# Tuning a nanobody against a Pyrobaculum HEPN domain protein

The starting design is a 121-residue nanobody that sits against a helical face of a HEPN domain-containing protein from Pyrobaculum. All structures and binding effects here come from computation, not experiment.

The target sequence, possibly one domain of the protein: MAYCGNALYELERARVSLRGRSPDDLLDAARRVLRAYYYLRGIDPGYALVSLAESALADERLSDLVKAVGLLSLARAYGARRSLVDSARKIVESRCMEVQREYEERCK

The starting nanobody: QVQLVESGGRLVQTGGSLRLSCAASGDFNDDYIMGWFRQAPGKEREFVAAIFLRGGFLYYADSVAGRFTISRDNAKNTVALQMNSLKPEDTAIYYCAAVPVFVDPGGDPYWGQGTQVTVSS

Co-folded model of the target and the binder:
């Protein structure tokens, strides 16, 4: 796979960010998991995920992660209840584990 | 570069209904979350409801779930908040806000000027 190194790097950085509790930490993790997802499909997401927003929303496997990015964006901008942040955290953790499994299957 | 204009706030009776509108203009697209926040006198601003425009995802605070509905008007860059079963504790200034979603490290919000909602006993 052309982007296996990039995918692993993003997954490692996402796990570091997931140790934090702030919306900024979780948002960074979510974006890195999204990047890793695209890398494992042979797609370089580039500098910003905005160019992939439409495709990410069309992909049922990413639906909850995109929703989590929305929740975290709200939390970062406006302050949020812990329960909203905790819900988004669980989604990001779950997707991180799944993308890690895909990495191991595709890249070894 | 995004301007937000709220409308529709007024005095209503307990148990009544009210519909707020927020019109967006300027450098605006579907990669925003648009939503409503409210601030009662002496209290912190609190989240009410939001919609991620491109994805259609809806977000509600627990205190308004089942009573309020957020929606997008397809004819315009307008987001509406339908408020039913209003209670005196819903009295507040309601602010429209817009947050870009897919910017890194994260976008600054745009705010409207606010519209007053007063629910009388």
């Amino acid at each position: 796979m052309a982007y296996c190194g990039n995918a692993l790097y993003e997954l490692e950085r996402a796990r570091v960010s997931l140790r934090g509790r702030s919306p900024d930490d979780l948002l960074d993790a979510a974006r890195r998991v999204l990047r890793a997802y695209y890398y494992l499909r042979g797609i370089d997401p580039g500098y910003a995920l905005v160019s992939l927003a439409e495709s990410a929303l069309a992909d049922e496997r990413l639906s909850d992660l995109v929703k989590a990015v929305g929740l975290l964006s709200l939390a970062r901008a406006y302050g949020a209840r812990r329960s909203l942040v905790d819900s988004a955290r669980k989604i990001v953790e779950s997707r991180c584990m799944e993308v890690q499994r895909e990495y191991e299957e595709r890249c070894k | 570069q995004v301007q937000l204009v709220e409308s529709g706030g007024r005095l209503v009776q307990t148990g009544g209904s009210l519909r707020l509108s927020c019109a967006a203009s300027g450098d605006f697209n579907d990669d925003y979350i648009m939503g409503w926040f409210r601030q009662a006198p002496g209290k912190e601003r609190e989240f009410v409801a939001a919609i991620f425009l491109r994805g259609g995802f809806l977000y509600y605070a627990d205190s308004v779930a089942g009573r309020f509905t957020i929606s997008r008007d397809n004819a315009k860059n307008t987001v509406a908040l339908q408020m039913n079963s209003l209670k005196p504790e819903d009295t507040a200034i309601y602010y429209c806000a817009a947050v870009p979603v897919f910017v890194d490290p994260g976008g600054d919000p745009y705010w409207g000027q606010g519209t007053q909602v007063t629910v009388s006993s």

Numbering is sequential along each chain, with no antibody scheme. The binder's CDR2 loop covers target Leu57, Val66 and Lys67, while binder Ile33, Phe47, Ala50 and Tyr59 gather around target Leu74. Framework residues Phe37 and Trp111 meet target Tyr78, and CDR3 reaches target Val50, Ser73 and Ala77. Every swap is in the binder and is made on the template, meaning the best design so far.

## CDR2 and CDR3 on the helical face

The first design combines Phe57→Arg, Asp104→Asn and Pro109→Asn. Phe57 lies against target Leu57, Val66 and Lys67, Asp104 forms a salt bridge with target Arg35, and Pro109 rests on target Ala77. The variant shows greatly reduced predicted binding. It has no reliable pose, so the cause is uncertain, though giving up both an aromatic contact and a charge pair could be costly.

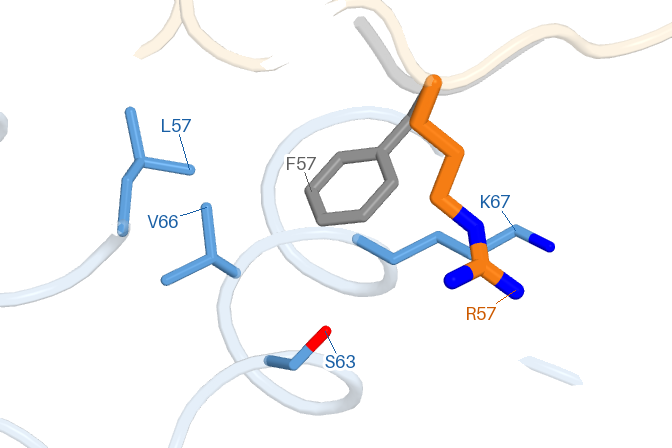
Phe57→Arg laid onto the template's pose, with the old side chain gray, the new one orange, and target Leu57, Ser63, Val66 and Lys67 blue. These views use one predicted model apiece and draw its polar contacts as dashes; some don't hold up in repeat predictions, and the text doesn't count them.

Next come Val99→Phe and Phe102→Tyr. Val99 touches target Ser73 and Ala77, and Phe102 touches target Val50 and Ala53. It would seem that the pair leaves predicted affinity lower. The binder cannot be placed with confidence, so crowding by the larger side chains is only a guess.

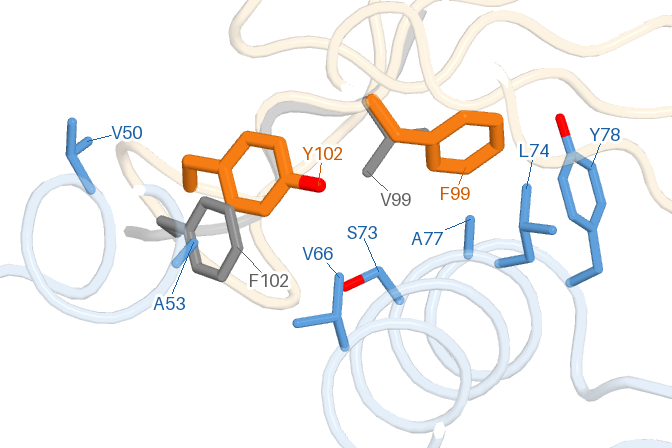
Val99→Phe and Phe102→Tyr near target Val50, Ala53, Ser73 and Ala77.

Gly55→Tyr changes a residue that grazes target Leu57, and Val103→Ser one whose backbone hydrogen-bonds to target Arg31. Together they are a predicted gain for binding, and this becomes the template. Tyr55 lies against target Leu57 and Val66, while Ser103 only brushes target Arg76. Binder Phe52 and Arg54 leave target Leu57, and Phe52 picks up target Gly70. Covering a hydrophobic patch where glycine offers no side chain plausibly helps, but neither swap is tested alone.

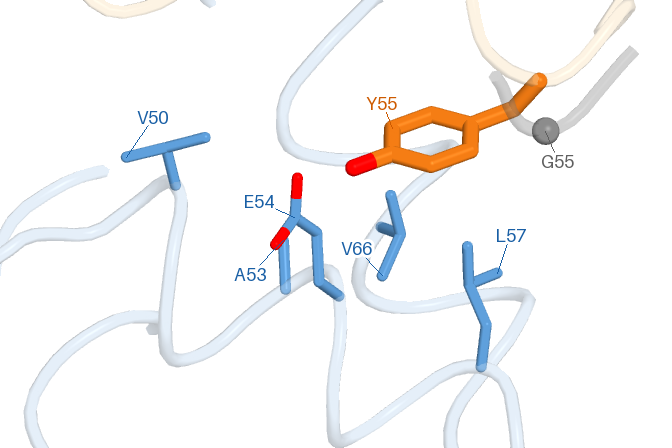
Gly55→Tyr beside target Glu54, Leu57 and Val66.

The next design carries Phe57→Tyr, Tyr59→Trp and Asp104→Ser. Phe57 contacts target Val66 and Lys67, and Asp104 now pairs with target Arg31. Tyr59 hydrogen-bonds to the backbone of target Lys67 and nestles among target Lys67, Gly70, Leu71 and Leu74. This variant shows sharply reduced binding in the model. No dependable pose emerges; perhaps tryptophan cannot reproduce the fit and hydroxyl bond of Tyr59.

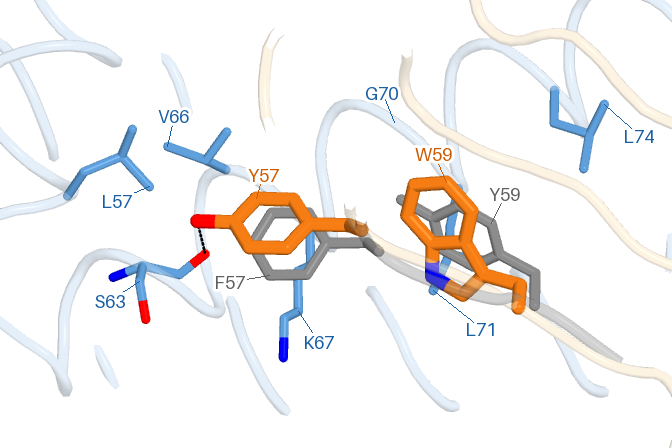
Tyr59→Trp and Phe57→Tyr with target Val66, Lys67, Leu71 and Leu74.

Val99→His is paired with Phe102→Tyr. In this template Val99 meets target Ser73, Ala77 and Tyr78, and Phe102 sits among target Leu49, Val50, Ala53 and Val69. These swaps appear to leave computed affinity far lower. Both add polarity at largely nonpolar contacts, but without a trustworthy pose their effects cannot be separated.

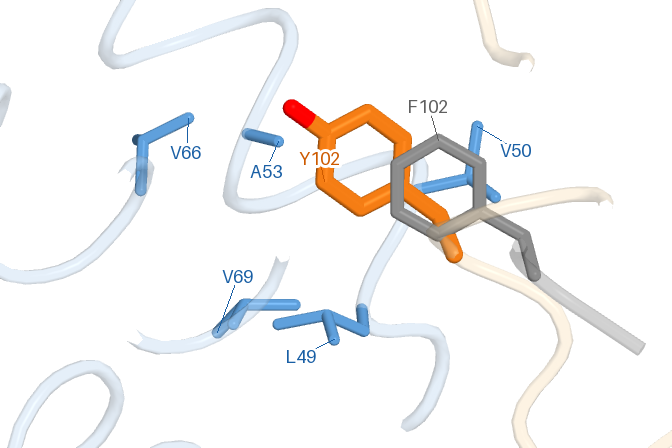
Phe102→Tyr among target Leu49, Val50, Ala53 and Val69.

Phe57→Tyr and Asp104→Gly alter the ring on target Val66 and Lys67 and the salt bridge to target Arg31. The combination is a predicted loss for binding. Tyr57 keeps the ring's contacts and adds a hydrogen bond to the backbone of target Ser63, whereas Gly104 just skims target Arg76. The new bond may not repay the missing charge pair and a more flexible loop.

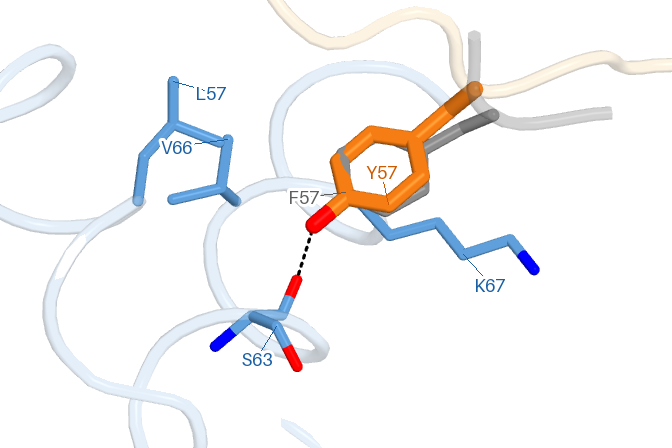
Phe57→Tyr beside target Ser63, Val66 and Lys67.

Tyr55→Arg, Phe57→His and Tyr59→Leu change the CDR2 rings that together cover target Leu57, Val66, Lys67, Gly70, Leu71 and Leu74. The variant shows reduced predicted binding. The pose shifts, Arg55 and His57 find no lasting partners, and Leu59 holds only target Lys67 and Leu71, without the hydrogen bond. This surface probably prefers broader nonpolar coverage.

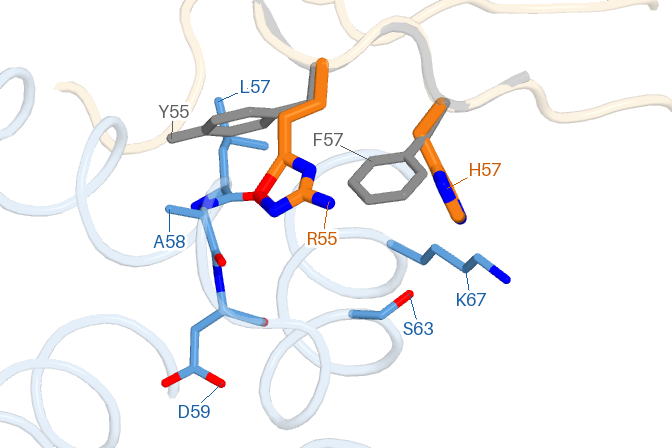
Tyr55→Arg and Phe57→His near target Leu57, Ser63 and Lys67, with the old binder laid onto the new pose.

Another design joins Phe57→Tyr, over target Val66 and Lys67, with Phe102→Met, in the patch of target Leu49, Val50, Ala53 and Val69. It would seem that this leaves modelled affinity lower. Tyr57 again bonds to the backbone of target Ser63, and Met102 keeps the patch except for target Ala53. A flexible chain may fill that space less well than a ring, or the Tyr57 hydroxyl may carry its own cost.

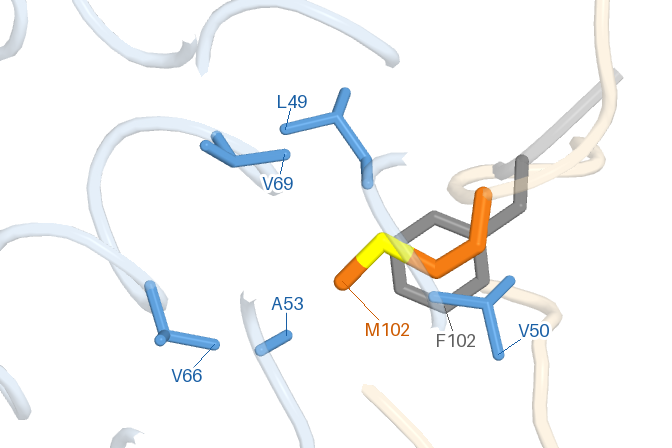
Phe102→Met among target Leu49, Val50, Ala53 and Val69.

Tyr55→Arg and Phe57→Trp replace the rings spanning target Leu57, Val66 and Lys67. They are a computed loss for binding. Arg55 forms a salt bridge with target Glu60 and bonds to the backbone of target Leu57, and Trp57 covers target Ser63, Val66 and Lys67. However, binder Phe52 and Tyr59 both come off target Gly70, so the new interactions may come at the expense of close seating on the helix.

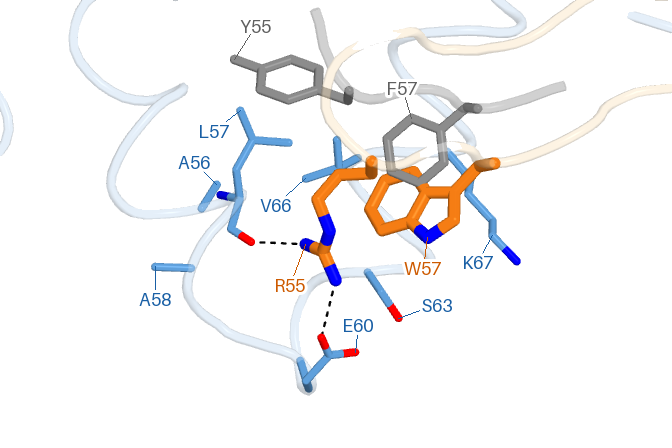
Tyr55→Arg and Phe57→Trp with target Leu57, Glu60, Ser63 and Val66.

## Around target Gly70 and Ser73

Phe52→Trp enlarges the ring on target Gly70, while Phe102→Tyr adds a hydroxyl among target Leu49, Val50, Ala53 and Val69. The variant shows essentially unchanged predicted binding, so the template stays. Trp52 spreads across target Val66, Val69 and Gly70, but Tyr102 retains only target Leu49. Better coverage at one position may offset poorer coverage at the other.

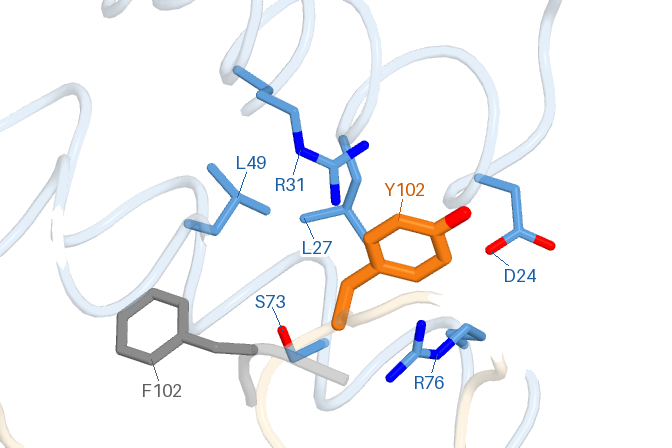
Phe102→Tyr near target Arg31, Leu49 and Arg76, with the old binder laid onto the new pose.

Ile33→Trp, Val99→Tyr and Asp104→Glu come together. Ile33 touches target Gly70 and Leu74, Val99 touches target Ser73, Ala77 and Tyr78, and Asp104 pairs with target Arg31. The swaps seem to leave expected affinity lower. Trp33 and Glu104 preserve the old contacts and add hydrogen bonds, while Tyr99 keeps only target Ala77. The contacts do not clearly explain the result, though the bulkier rings may fit poorly.

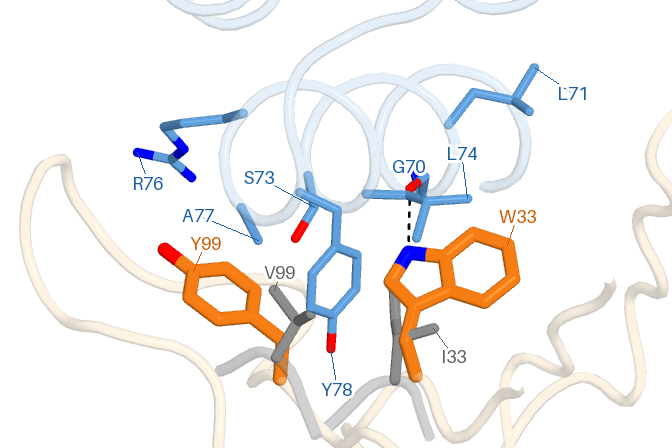
Ile33→Trp and Val99→Tyr along target Gly70, Ser73, Leu74 and Ala77.

Leu58→Thr changes a residue that hardly reaches target Lys67, and Val99→His the one facing target Ser73, Ala77 and Tyr78. The pair is a predicted gain for binding, and both enter the template. His99 hydrogen-bonds to target Ser73, at backbone and side chain, and to target Tyr78, while also contacting target Leu74 and Ala77. Binder Pro109 leaves target Ala77. Thr58 stays peripheral, so a compact ring that satisfies polar groups is the likelier explanation, although it is not isolated.

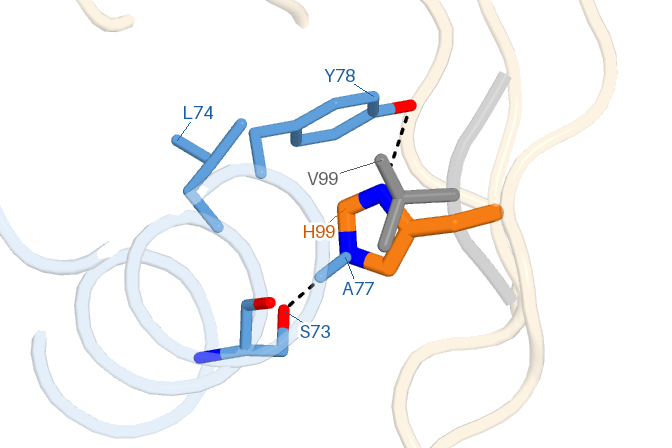
Val99→His with target Ser73, Leu74, Ala77 and Tyr78.

Asp31→Asn is tried with Phe102→Tyr. Asp31 makes glancing contact with target Val50, and Phe102 now rests on target Leu49, Val50 and Ala53. This variant shows much weaker predicted binding. The binder shifts, Asn31 meets target Leu57, and Tyr102 holds only target Ala53. Binder Phe57 loses target Val66, and His99 loses its bond to the backbone of target Ser73, suggesting a disturbance that spreads across the interface.

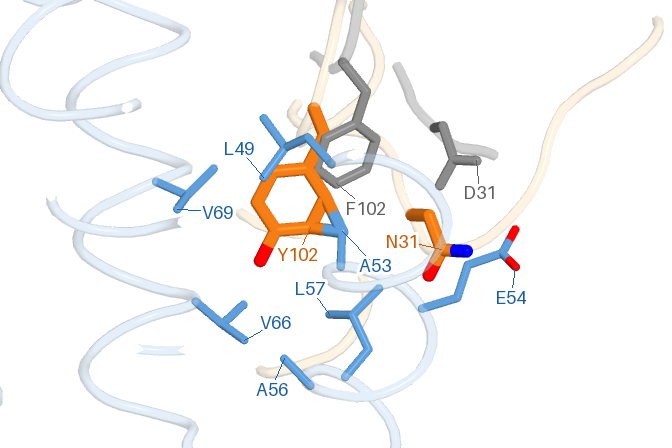
Phe102→Tyr and Asp31→Asn near target Leu49, Ala53 and Leu57.

Next are Tyr32→Phe, Phe52→Trp and Pro109→Val. Tyr32 has no persistent target contact, Phe52 sits on target Gly70, and Pro109 on target Tyr78. It would seem that they leave predicted affinity about where it was, and none is kept. Phe32 stays out of contact, Val109 keeps target Tyr78, and Trp52 adds target Val66 and Val69. Lost packing elsewhere, on target Ser73 and Ala53, may cancel that addition.

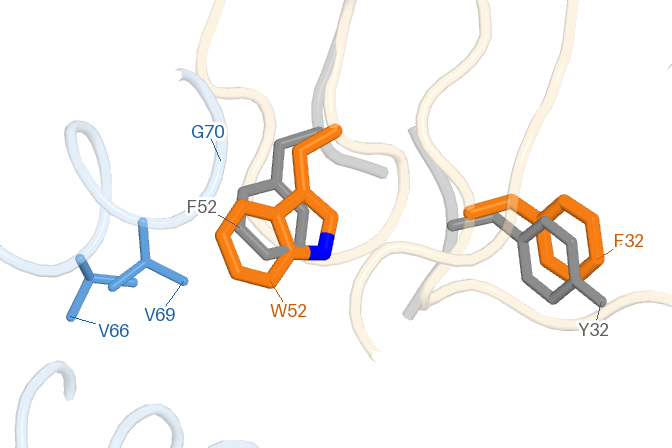
Phe52→Trp and Tyr32→Phe with target Val66, Val69 and Gly70.

## The loops from target Val50 to Tyr78

Phe102→Tyr and Pro109→Val alter the contacts with target Leu49, Val50 and Ala53 and with target Tyr78, respectively. They are a large predicted loss for binding. Tyr102 lies against target Ala53, Val66 and Val69 and bonds to the target backbone, while Val109 disengages and binder His99 loses packing on target Ser73 and Leu74. Since the previous design tolerates Val109, accommodating the tyrosine may be what displaces CDR3.

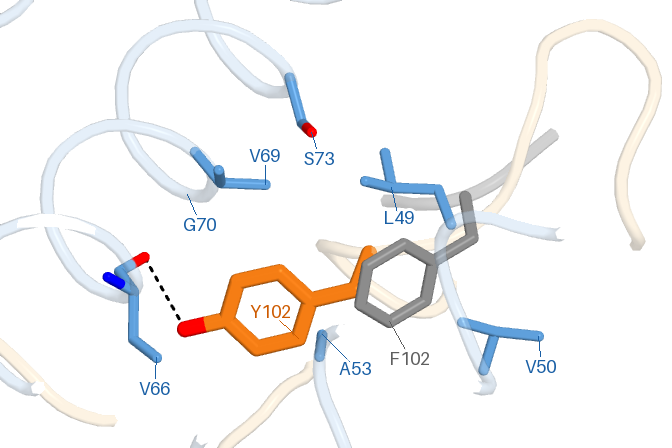
Phe102→Tyr among target Val50, Ala53, Val66 and Val69.

Ile33→Ala, Tyr55→Trp and Tyr59→Arg follow. Ile33 and Tyr59 share target Gly70 and Leu74, Tyr59 also bonds to target Lys67, and Tyr55 covers target Leu57 and Val66. The variant shows greatly reduced computed binding. Its placement is too uncertain to read, but stripping hydrophobic cover from target Leu74 is a plausible cause.

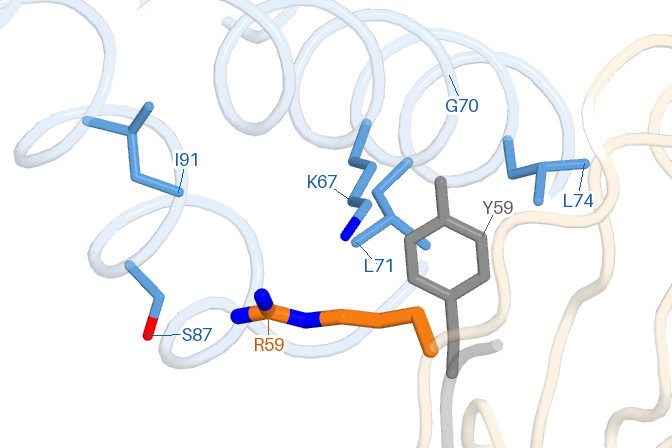
Tyr59→Arg near target Lys67, Gly70, Leu71 and Leu74.

Val101→Ile enlarges a residue resting on target Ser73, and Gly106→His one that grazes target Arg76. Together they appear to leave predicted affinity far lower. In a shifted pose, Ile101 reaches target Leu57 and Val66 and bonds through its backbone to target Ser73, while His106 finds no stable partner. Binder Phe47 and Ala50 lose target Leu74, and Tyr55 loses target Leu57, so the rearrangement probably sacrifices more than it supplies.

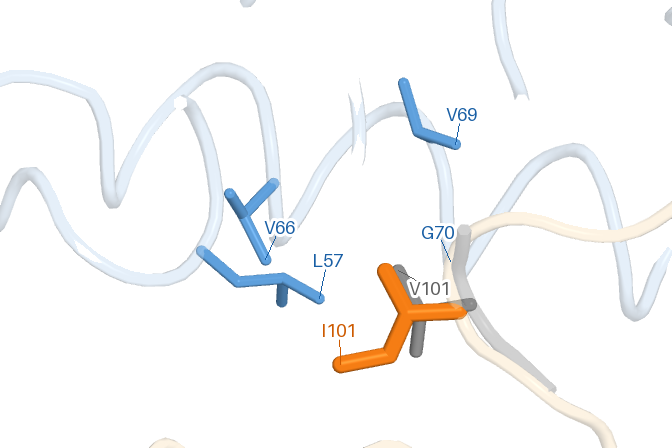
Val101→Ile near target Leu57, Val66 and Val69, with the old binder laid onto the new pose.

Phe52→Trp, Tyr55→Thr and Phe102→Tyr are combined. Phe52 touches target Gly70, Tyr55 target Leu57 and Val66, and Phe102 target Leu49, Val50 and Ala53. The set is a predicted gain for binding and becomes the template. Trp52 spans target Val66, Val69 and Gly70, Thr55 keeps target Leu57, and Tyr102 leaves its patch to brush target Arg76. Binder His99 and Val101 lose packing on target Ser73, but Val101 gains a backbone hydrogen bond to it. A smaller residue 55 may complement the larger Trp52, which takes over target Val66, though no single swap can be credited.

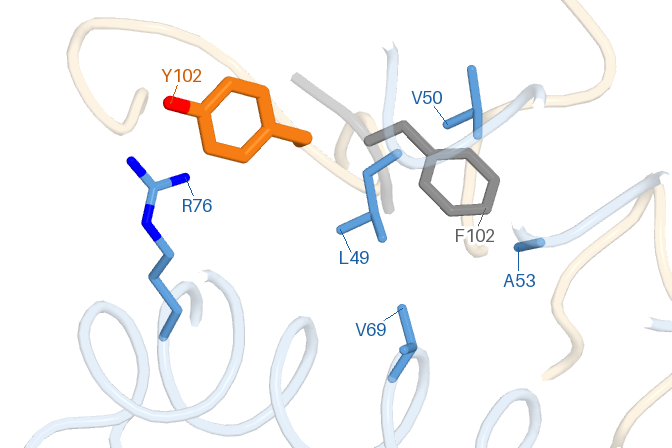
Phe102→Tyr with target Leu49, Val50, Ala53 and Arg76.

Thr55→Ser trims the residue on target Leu57, and Pro109→Lys replaces the one on target Tyr78. The variant shows strongly reduced predicted binding. Ser55 still touches target Leu57, and Lys109 contacts target Ala77 and Tyr78, bonding to the former's backbone. These contacts do not explain the drop; losing proline's rigidity or threonine's methyl group might.

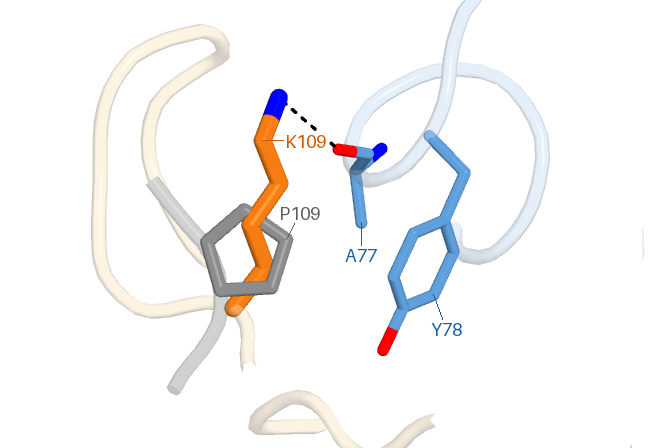
Pro109→Lys beside target Ala77 and Tyr78.

## The whole interface

The best design carries Phe52→Trp, Gly55→Thr, Leu58→Thr, Val99→His, Phe102→Tyr and Val103→Ser. It is predicted to bind far better than the start, with a confidently modelled interface.

Its sequence: QVQLVESGGRLVQTGGSLRLSCAASGDFNDDYIMGWFRQAPGKEREFVAAIWLRTGFTYYADSVAGRFTISRDNAKNTVALQMNSLKPEDTAIYYCAAHPVYSDPGGDPYWGQGTQVTVSS

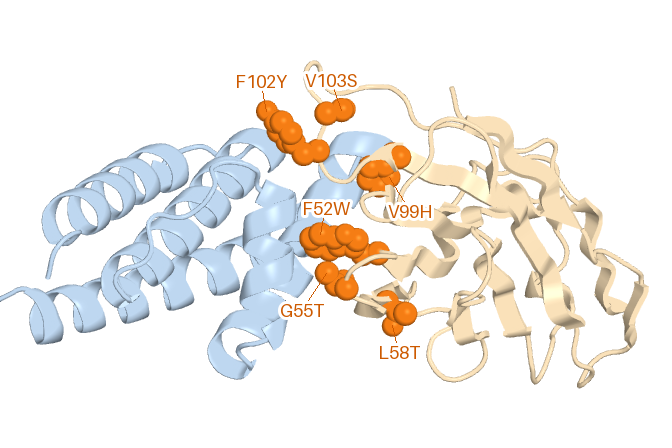
The final complex, with the target pale blue, the binder pale orange and side chains that differ from the start as orange spheres.

The predictions favor hydrophobic cover along the target helix from Val66 to Tyr78. On the binder, that means Trp52 over the opening left by target Gly70, Phe57 on target Val66 and Lys67, and Tyr59 supplying both a ring and a hydrogen bond. Binder Ile33, Phe47 and Ala50 surround target Leu74, while binder Phe37, Pro109 and Trp111 meet target Tyr78.

They also favor well-placed polar groups: binder His99 between target Ser73 and Tyr78, and the backbones of binder Val101 and Ser103 against target Ser73 and Arg76. Binder position 55 does best with an uncharged side chain on target Leu57, tyrosine alongside Phe52 or threonine alongside Trp52. Binder Tyr102 is tolerated only in designs that also carry Trp52.

Because the swaps come in groups, the cautions are tentative. The predictions disfavor replacing binder Phe57, Tyr59 or Asp104, putting arginine on CDR2's hydrophobic contacts, and placing phenylalanine or tyrosine at binder position 99. Above all, they favor keeping the existing packing seated, since extra hydrogen bonds repeatedly appear in designs expected to bind more weakly.